User: The target is a small-conductance mechanosensitive channel from Paracoccaceae, possibly just one domain of it: MPNSEIWNQVITNYSVYDTRRAEWTFGVGYGSNLAEAERVIRDTILSDERSKTEPEPFIQVNNLGESSVDFLVRVWVSSADHFQYQADMKRKVKEALDANGIEIPFPARTLYQVGPE

The starting nanobody is: QVQLQESGGGLVQAGGSLRLSCAASGRISSNLWMGWFRQAPGKEREFVATVNRSGDNTVYADFVKGRFTLSRDNAKNMVYLQMNSLKPEDTAVYYCGAVKIYRGRIYESLVFYWGQGTQVTVSS

Here is the predicted structure of the unmutated complex.
Amino acid sequence: MPNSEIWNQVITNYSVYDTRRAEWTFGVGYGSNLAEAERVIRDTILSDERSKTEPEPFIQVNNLGESSVDFLVRVWVSSADHFQYQADMKRKVKEALDANGIEIPFPARTLYQVGPE
Amino acid sequence: QVQLQESGGGLVQAGGSLRLSCAASGRISSNLWMGWFRQAPGKEREFVATVNRSGDNTVYADFVKGRFTLSRDNAKNMVYLQMNSLKPEDTAVYYCGAVKIYRGRIYESLVFYWGQGTQVTVSS
């Protein structure tokens, strides 16, 4: 909940330059509180200064996996930050889910290894 | 780690002017707007003004009413608040802050860096 103190100012017309989209899938156990998992993911994203908020981060359940409910997450960052941010955030979100008691199941075995063609 | 340090506060008569400066040490993410906040005794801290990294978008609180001008010098890693036509109600500790804008709003929880504050006292 990022609005513990909201100052009554509405800001429009801000600039975004040279950005790339980071994307991940985060799985949580079927017994997990999905609203809390979404909140933890959103708060973790917002707490990293590199995460852009325009466009707004996309966080949605998009798949029911074999052992997990999967959130698709997309965040824009500067192109210069993209590689490190994608790696850093994978860790940060996993740690935040753990710290809030949200079960992360063991990954299923890899059925297809992604190789850019 | 970014550190912010304000200067330029002091005592001034009503109608007078002051120029506050904020020096940033270290690199501030381009996602963060630099700005000023203030806290009068016994009151909550409130937003004054903020400017994006390029300096082409500046937002002022309504109470400013054209009396304050915020500018940014990226070469020197500095942000300046020119305060004109000062009133006794402008008396406060002024803080420099680096903030992320979310859904068009400024949240105190999304201020990533704060300065130590500089006192501005406007006498009648």
């Amino acid at each position: 909940m990022p609005n513990s103190e909201i100052w009554n100012q509405v800001i429009t017309n801000y600039s975004v330059y040279d950005t790339r989209r980071a994307e991940w899938t985060f799985g949580v156990g079927y017994g997990s509180n999905l609203a809390e998992a979404e909140r933890v993911i959103r708060d973790t994203i917002l707490s990293d200064e590199r995460s852009k908020t325009e466009p707004e981060p996309f966080i949605q359940v998009n798949n029911l996996g074999e052992s997990s409910v999967d959130f698709l997450v997309r965040v824009w960052v500067s192109s210069a930050d993209h590689f490190q941010y994608q790696a850093d955030m994978k860790r940060k979100v996993k740690e935040a889910l753990d710290a809030n008691g949200i079960e992360i199941p063991f990954p299923a075995r890899t059925l297809y290894q992604v190789g850019p063609e | 780690q970014v550190q912010l340090q304000e200067s330029g506060g002091g005592l001034v008569q009503a109608g007078g002017s002051l120029r506050l400066s904020c020096a940033a040490s270290g690199r501030i993410s381009s996602n963060l707007w630099m700005g000023w906040f203030r806290q009068a005794p016994g009151k909550e801290r409130e937003f004054v003004a903020t400017v994006n990294r390029s300096g082409d978008n500046t937002v002022y609180a309504d109470f400013v009413k054209g009396r304050f001008t915020l500018s940014r010098d990226n070469a020197k890693n500095m942000v300046y608040l020119q305060m004109n036509s000062l009133k006794p109600e402008d008396t406060a500790v002024y803080y420099c802050g680096a903030v992320k804008i979310y859904r068009g709003r400024i949240y105190e929880s999304l201020v990533f860096y704060w300065g130590q504050g500089t006192q501005v006292t406007v006498s009648s």

Where do they meet?

Advisor: All structures and binding outcomes here are computed predictions, with no experiment behind them. Numbering runs sequentially along each chain, not by an antibody scheme. The nanobody's CDR1 and CDR3 meet a helix and loop spanning the target's Arg42 to Glu56. Parts of all three CDRs and the framework also touch the target's N-terminal stretch, Pro2 to Tyr14.

User: The first trial changes the nanobody's glutamate 108 to alanine and phenylalanine 112 to proline, both in CDR3. What happens?

Advisor: Glu108 touches the target's Glu5 and Trp7, while Phe112 rests against its Ser47, Asp48 and Glu49. The pair ranks far lower, so the start remains the working design. No reliable pose emerges. Proline may distort the loop, but the two effects cannot be separated.

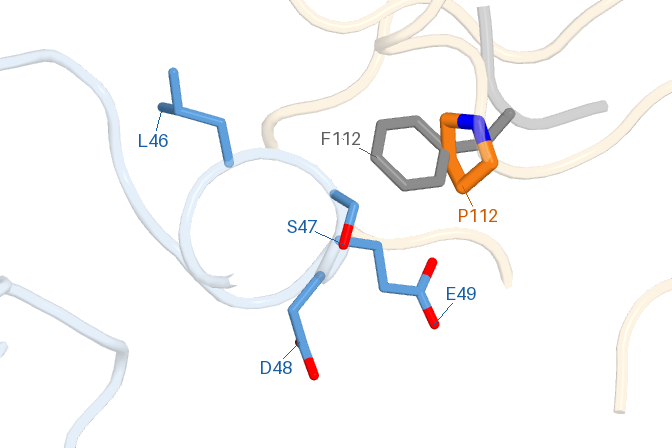
Phenylalanine 112 to proline near Leu46 to Glu49, with the old side chain gray, the new one orange and target residues blue. These views use one predicted model apiece and draw its polar contacts as dashes; a bond that most other predictions lack is treated as absent in the text.

User: What about asparagine 52 to histidine with isoleucine 106 to alanine?

Advisor: Asn52, in CDR2, has no stable contact. Ile106, in CDR3, lies against the target's Trp7 and Ile11, with a backbone hydrogen bond to Trp7. This variant ranks higher and becomes the working design. The pose shifts: Ala106 only grazes the target's Glu5 and Ile6, and His52 makes no lasting contact. The original N-terminal grip may be dispensable, though neither replacement can be credited alone.

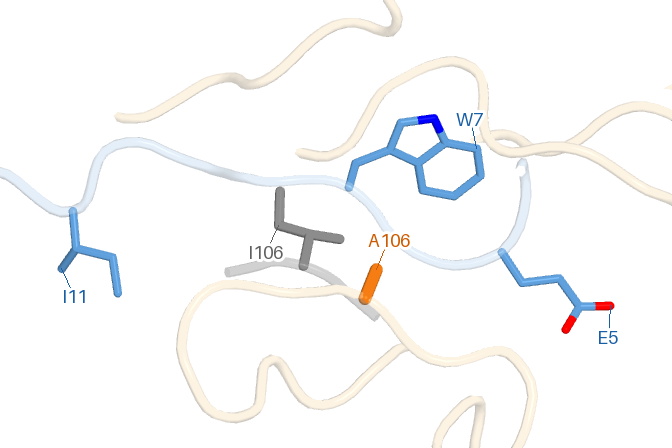
Isoleucine 106 to alanine, with the target's Glu5, Trp7 and Ile11.

User: And tryptophan 33 to glutamate?

Advisor: In the working design, this CDR1 tryptophan only brushes the target's Gln9. The replacement is predicted to stabilize the complex and is carried forward. The pose moves again, but Glu33 finds no steady partner, so its contacts do not explain the gain.

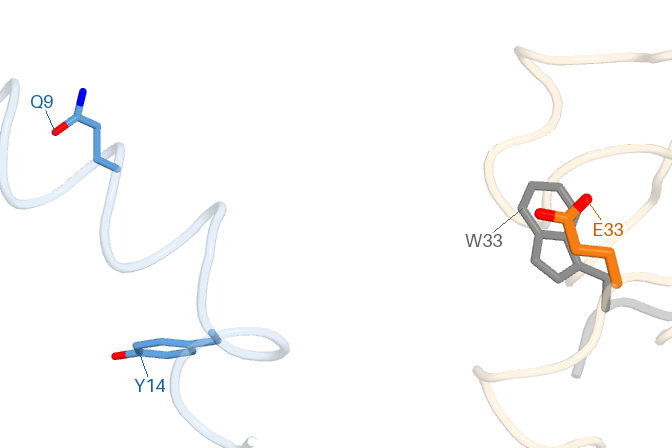
Tryptophan 33 to glutamate, with the target's Gln9 and Tyr14.

User: How does tyrosine 113 to asparagine fare?

Advisor: Tyr113, in CDR3, leans on the target's Glu49 and hydrogen-bonds to it. The ranking is about level, and the working design stays. Asn113 loses both interactions, suggesting that they contribute little.

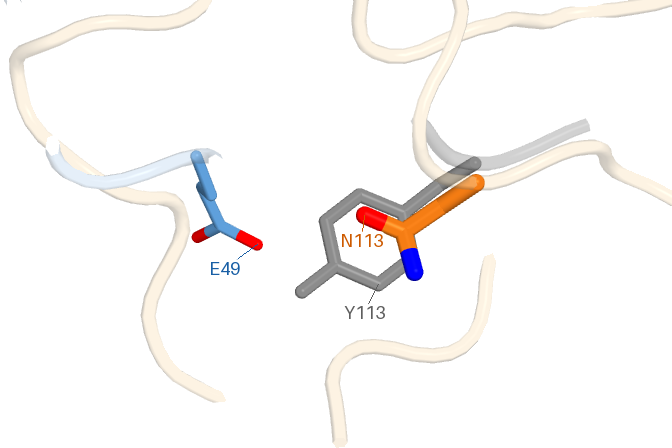
Tyrosine 113 to asparagine beside the target's Glu49.

User: Suppose we combine arginine 103 to leucine with phenylalanine 112 to arginine.

Advisor: Arg103, in CDR3, forms a salt bridge with the target's Glu56, though it also sits near the like-charged Arg42. Phe112 covers the target's Ser47 to Glu49. The combination is far inferior by the score and is dropped. There is no dependable pose to inspect; losing the salt bridge, the aromatic packing or both could be responsible.

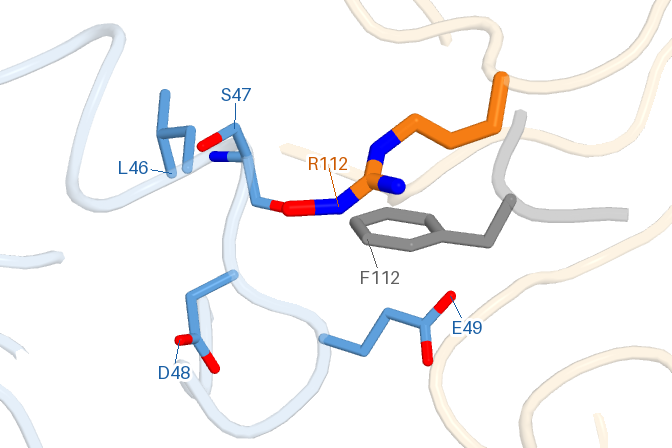
Phenylalanine 112 to arginine, with the target's Leu46 to Glu49.

User: What of serine 29 to glutamate with tyrosine 113 to phenylalanine?

Advisor: Ser29, in CDR1, and Tyr113 both touch the target's Glu49, the tyrosine also through a hydrogen bond. Together the replacements are predicted to diminish binding, and neither is kept. Phe113 retains the packing alone, while Glu29 lies near the target's acidic Glu49 and Asp81. As the pose shifts, the nanobody's Leu32 leaves Glu49, and its Asn31 trades bonds to the target's Arg50 and Lys52 for one to Ser51. Since position 113 tolerates asparagine, charge repulsion at 29 is the likelier cause.

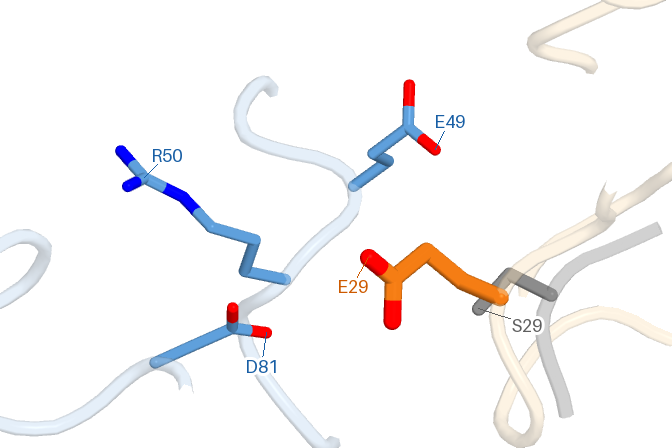
Serine 29 to glutamate, with the target's Glu49, Arg50 and Asp81.

User: What does lysine 100 to methionine do?

Advisor: Lys100, in CDR3, hydrogen-bonds to the backbone of the target's Leu46, Asp48 and Ser51, and lies against Glu49 and Thr53. Methionine ranks far lower and is set aside. The prediction settles on no trustworthy pose. Methionine has similar reach but lacks the charged amino group, which probably anchors the nanobody among the backbone carbonyls at the helix end.

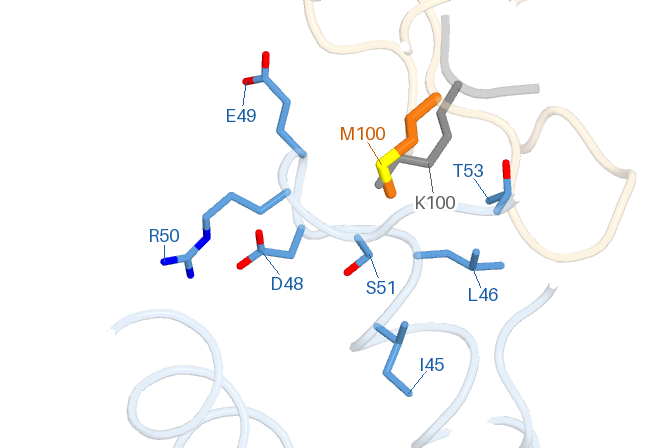
Lysine 100 to methionine, with the variant laid onto the earlier pose amid the target's Leu46, Asp48, Glu49, Ser51 and Thr53.

User: And phenylalanine 112 to tyrosine?

Advisor: Phe112 sits against the target's Ser47, Asp48 and Glu49. The replacement is predicted to destabilize the complex greatly, so phenylalanine stays. Tyr112 keeps that packing and hydrogen-bonds to the backbone of the target's Leu46, but Lys100 loses its own bond there, and the nanobody's Ser29 leaves Glu49. The added hydroxyl may compete with the lysine. With proline and arginine also appearing in much lower-ranked variants, this spot seems to suit a plain aromatic ring.

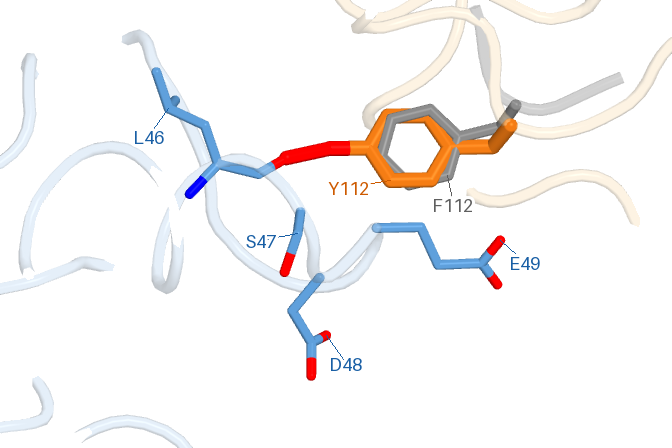
Phenylalanine 112 to tyrosine, with the target's Leu46 to Glu49.

User: How about arginine 103 to tyrosine with leucine 110 to phenylalanine?

Advisor: Arg103 pairs with the target's Glu56, and Leu110, also in CDR3, touches its Leu46. This variant is much inferior by the score and is discarded. Tyr103 still touches Glu56, bonding through its backbone, but the salt bridge is gone. Phe110 spreads across the target's Asp43, Leu46 and Ser47. Lys100's bond moves from the Leu46 backbone to that of Glu49, and the nanobody's Tyr102 loses its bond to Glu56. Either replacement could be disturbing this network.

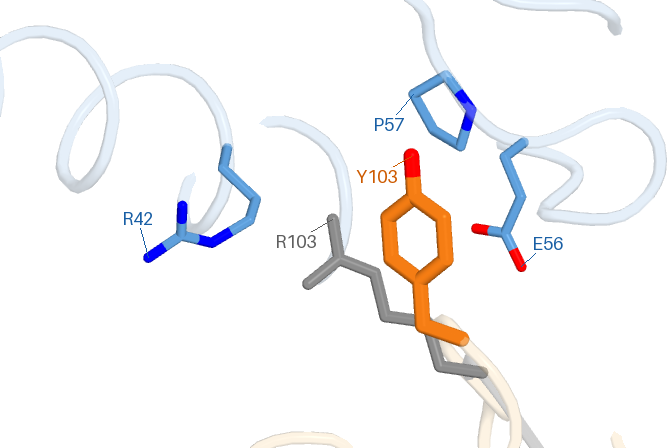
Arginine 103 to tyrosine, with the target's Arg42, Glu56 and Pro57.

User: What happens with asparagine 31 to histidine?

Advisor: Asn31, in CDR1, hydrogen-bonds to the target's Lys52 and the backbone of its Glu49 and Arg50. Histidine ranks lower and is not adopted. In a shifted pose, it bonds to the Glu49 and Ser51 backbone and merely leans on Arg50 and Lys52, while the nanobody's Ser29 gains a bond to Glu49. The compact amide probably fits this loop better than a ring.

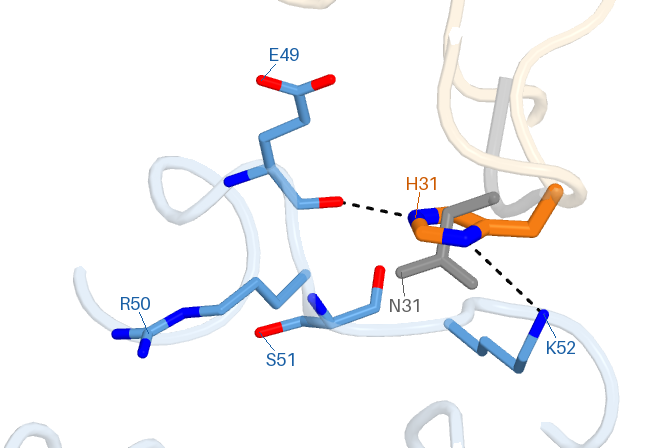
Asparagine 31 to histidine, with the old binder laid onto the new pose beside the target's Glu49 to Lys52.

User: And glutamate 108 to threonine?

Advisor: In the working design, Glu108 no longer has a steady target contact. Threonine is predicted to boost binding and joins the working design. It has no steady contact either, so any effect on charge or loop shape is conjecture.

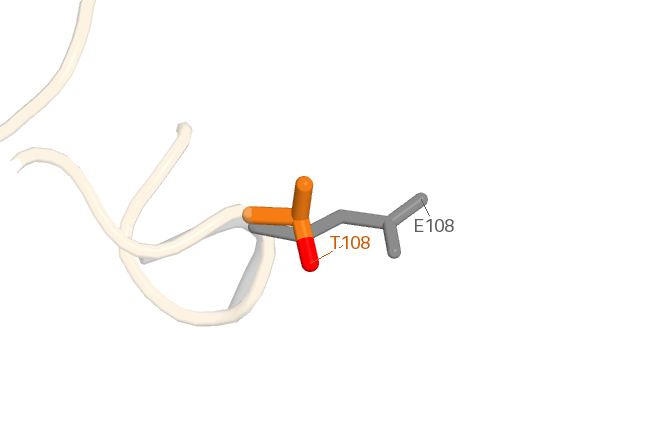
Glutamate 108 to threonine, with the old binder laid onto the new pose and no target residue near enough to draw.

User: What about asparagine 57 to glutamate?

Advisor: Asn57, in CDR2, bonds to the backbone of the target's Thr12 and Asn13 in the starting design, but now has no regular partner. Predicted binding is essentially unchanged, and asparagine stays. Glu57 also makes no lasting contact, which may be why its charge matters little.

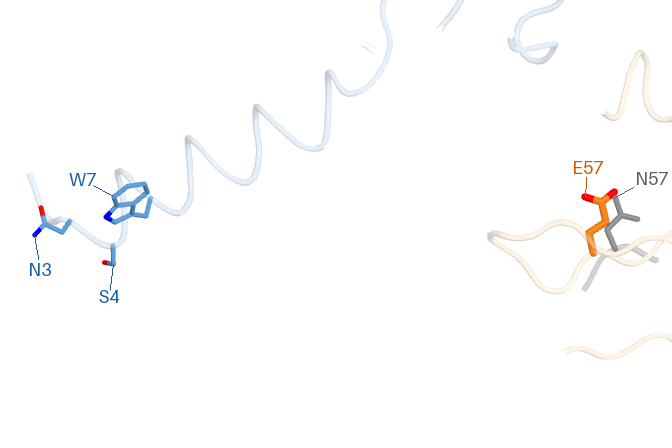
Asparagine 57 to glutamate, with the target's Asn3, Ser4 and Trp7.

User: How does tyrosine 102 to leucine turn out?

Advisor: Tyr102, in CDR3, lies against the target's Arg42, Leu46, Thr53 and Glu56, hydrogen-bonding to Arg42 and Glu56. Leucine is inferior by the score, so tyrosine remains. Leu102 touches only Thr53 and Glu56 and makes neither bond. The site appears to want both the broad ring and its hydroxyl.

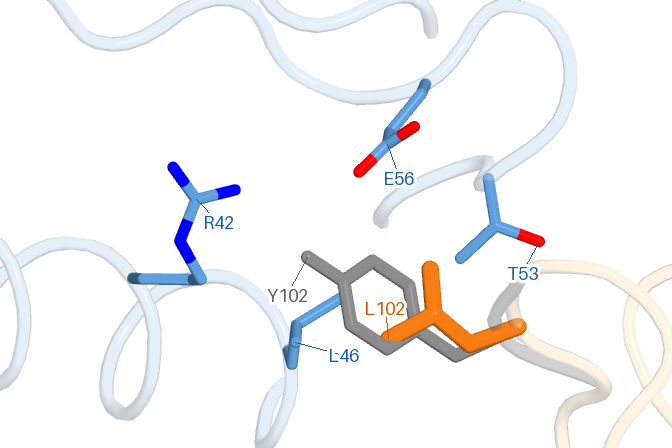
Tyrosine 102 to leucine, with the target's Arg42, Leu46, Thr53 and Glu56.

User: And histidine 52 to serine?

Advisor: His52 has no consistent contact with the target. The two designs rank about equally, and histidine is retained. Ser52 makes none either, suggesting that the earlier gain does not depend on histidine specifically.

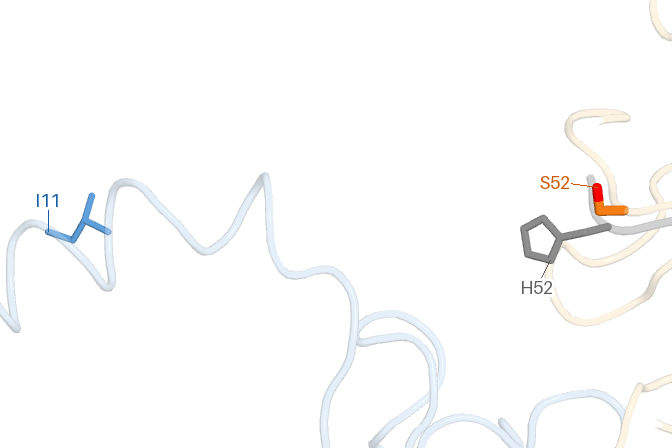
Histidine 52 to serine, with the target's Ile11.

User: What if asparagine 57 to tyrosine comes with tyrosine 102 to arginine?

Advisor: Asn57 has no steady partner, whereas Tyr102 links the target's Arg42 and Glu56. The pair is predicted to diminish binding sharply and is left behind. Tyr57 forms no stable contact. Arg102 keeps the packing on Leu46 and Thr53 and gains a salt bridge to Glu56, but puts positive charge beside Arg42, which the nanobody's Arg103 no longer approaches. Position 102 is the likelier cause, since leucine there also ranks lower, though this trial does not isolate it.

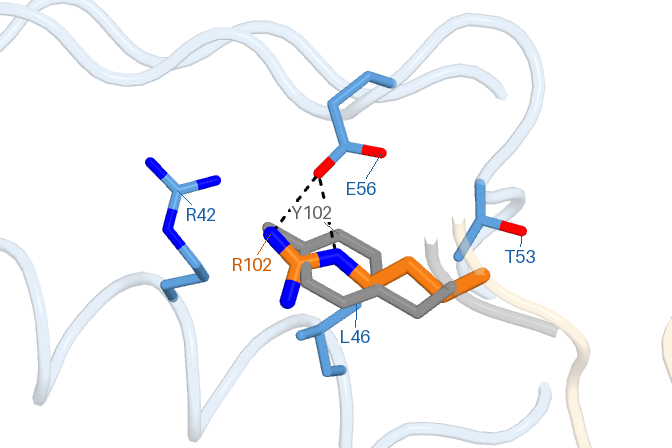
Tyrosine 102 to arginine, with the target's Arg42, Leu46, Thr53 and Glu56.

User: What does serine 54 to glycine do?

Advisor: Ser54, in CDR2, makes no lasting target contact. The score hardly moves, and serine stays. Gly54 is equally unengaged, consistent with a position outside the interface.

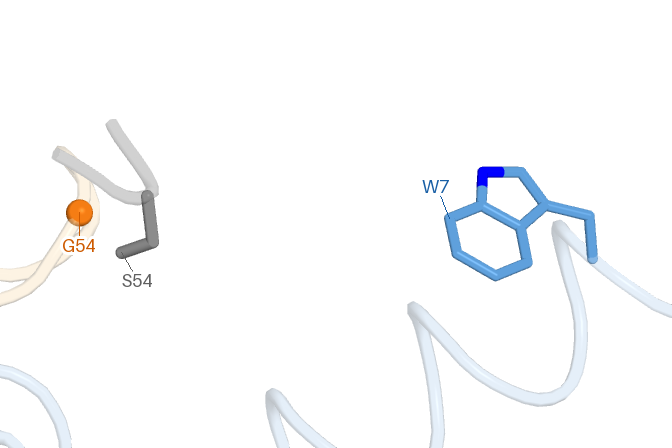
Serine 54 to glycine, with the target's Trp7.

User: And serine 30 to leucine?

Advisor: Ser30, in CDR1, just skims the target's Lys52. Leucine ranks about the same and is not taken up. It holds no steady contact, so its extra bulk apparently finds no use.

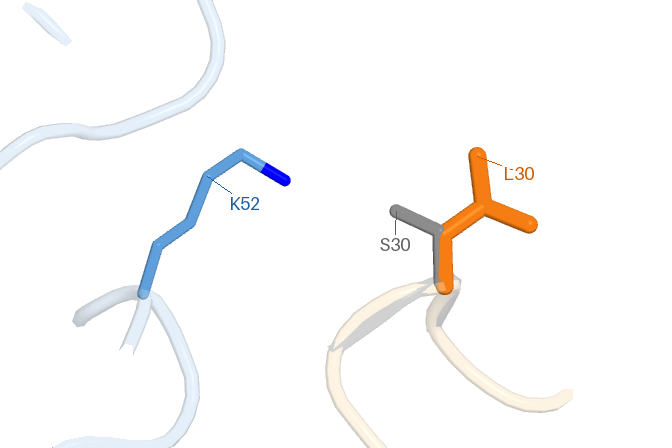
Serine 30 to leucine, with the target's Lys52.

User: Which design is best overall?

Advisor: It carries tryptophan 33 to glutamate, asparagine 52 to histidine, isoleucine 106 to alanine and glutamate 108 to threonine. It ranks far higher than the start, with moderate confidence in its predicted interface. Its sequence is: QVQLQESGGGLVQAGGSLRLSCAASGRISSNLEMGWFRQAPGKEREFVATVHRSGDNTVYADFVKGRFTLSRDNAKNMVYLQMNSLKPEDTAVYYCGAVKIYRGRAYTSLVFYWGQGTQVTVSS

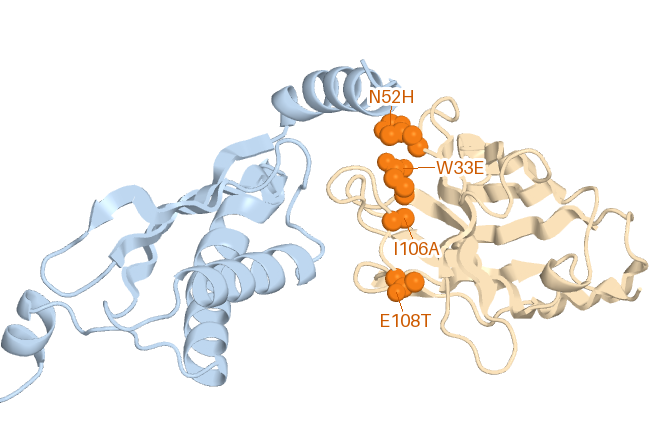
The whole final complex, with the target pale blue, the nanobody pale orange and side chains that differ from the start as orange spheres.

User: So what does this target want from a binder?

Advisor: The predictions favor a grip on the target's Arg42 to Glu56. The original N-terminal contacts fade, and none of the retained replacements makes a steady contact of its own.

On the nanobody, they favor lysine at 100 to bond with the target's backbone, phenylalanine at 112 against Ser47 to Glu49, tyrosine at 102 between Arg42 and Glu56, and asparagine's small amide at 31 for the loop. Arg103's salt bridge and Leu110's packing look worth keeping, though neither is changed alone. Positions 30, 52, 54, 57 and 113 tolerate the single replacements tried.

The predictions argue against removing the amino group at 100, adding a hydroxyl at 112, or putting histidine at 31 or leucine at 102. Less certainly, they disfavor placing like charges together: an acid at 29 beside the target's Glu49, or arginine at 102 beside its Arg42.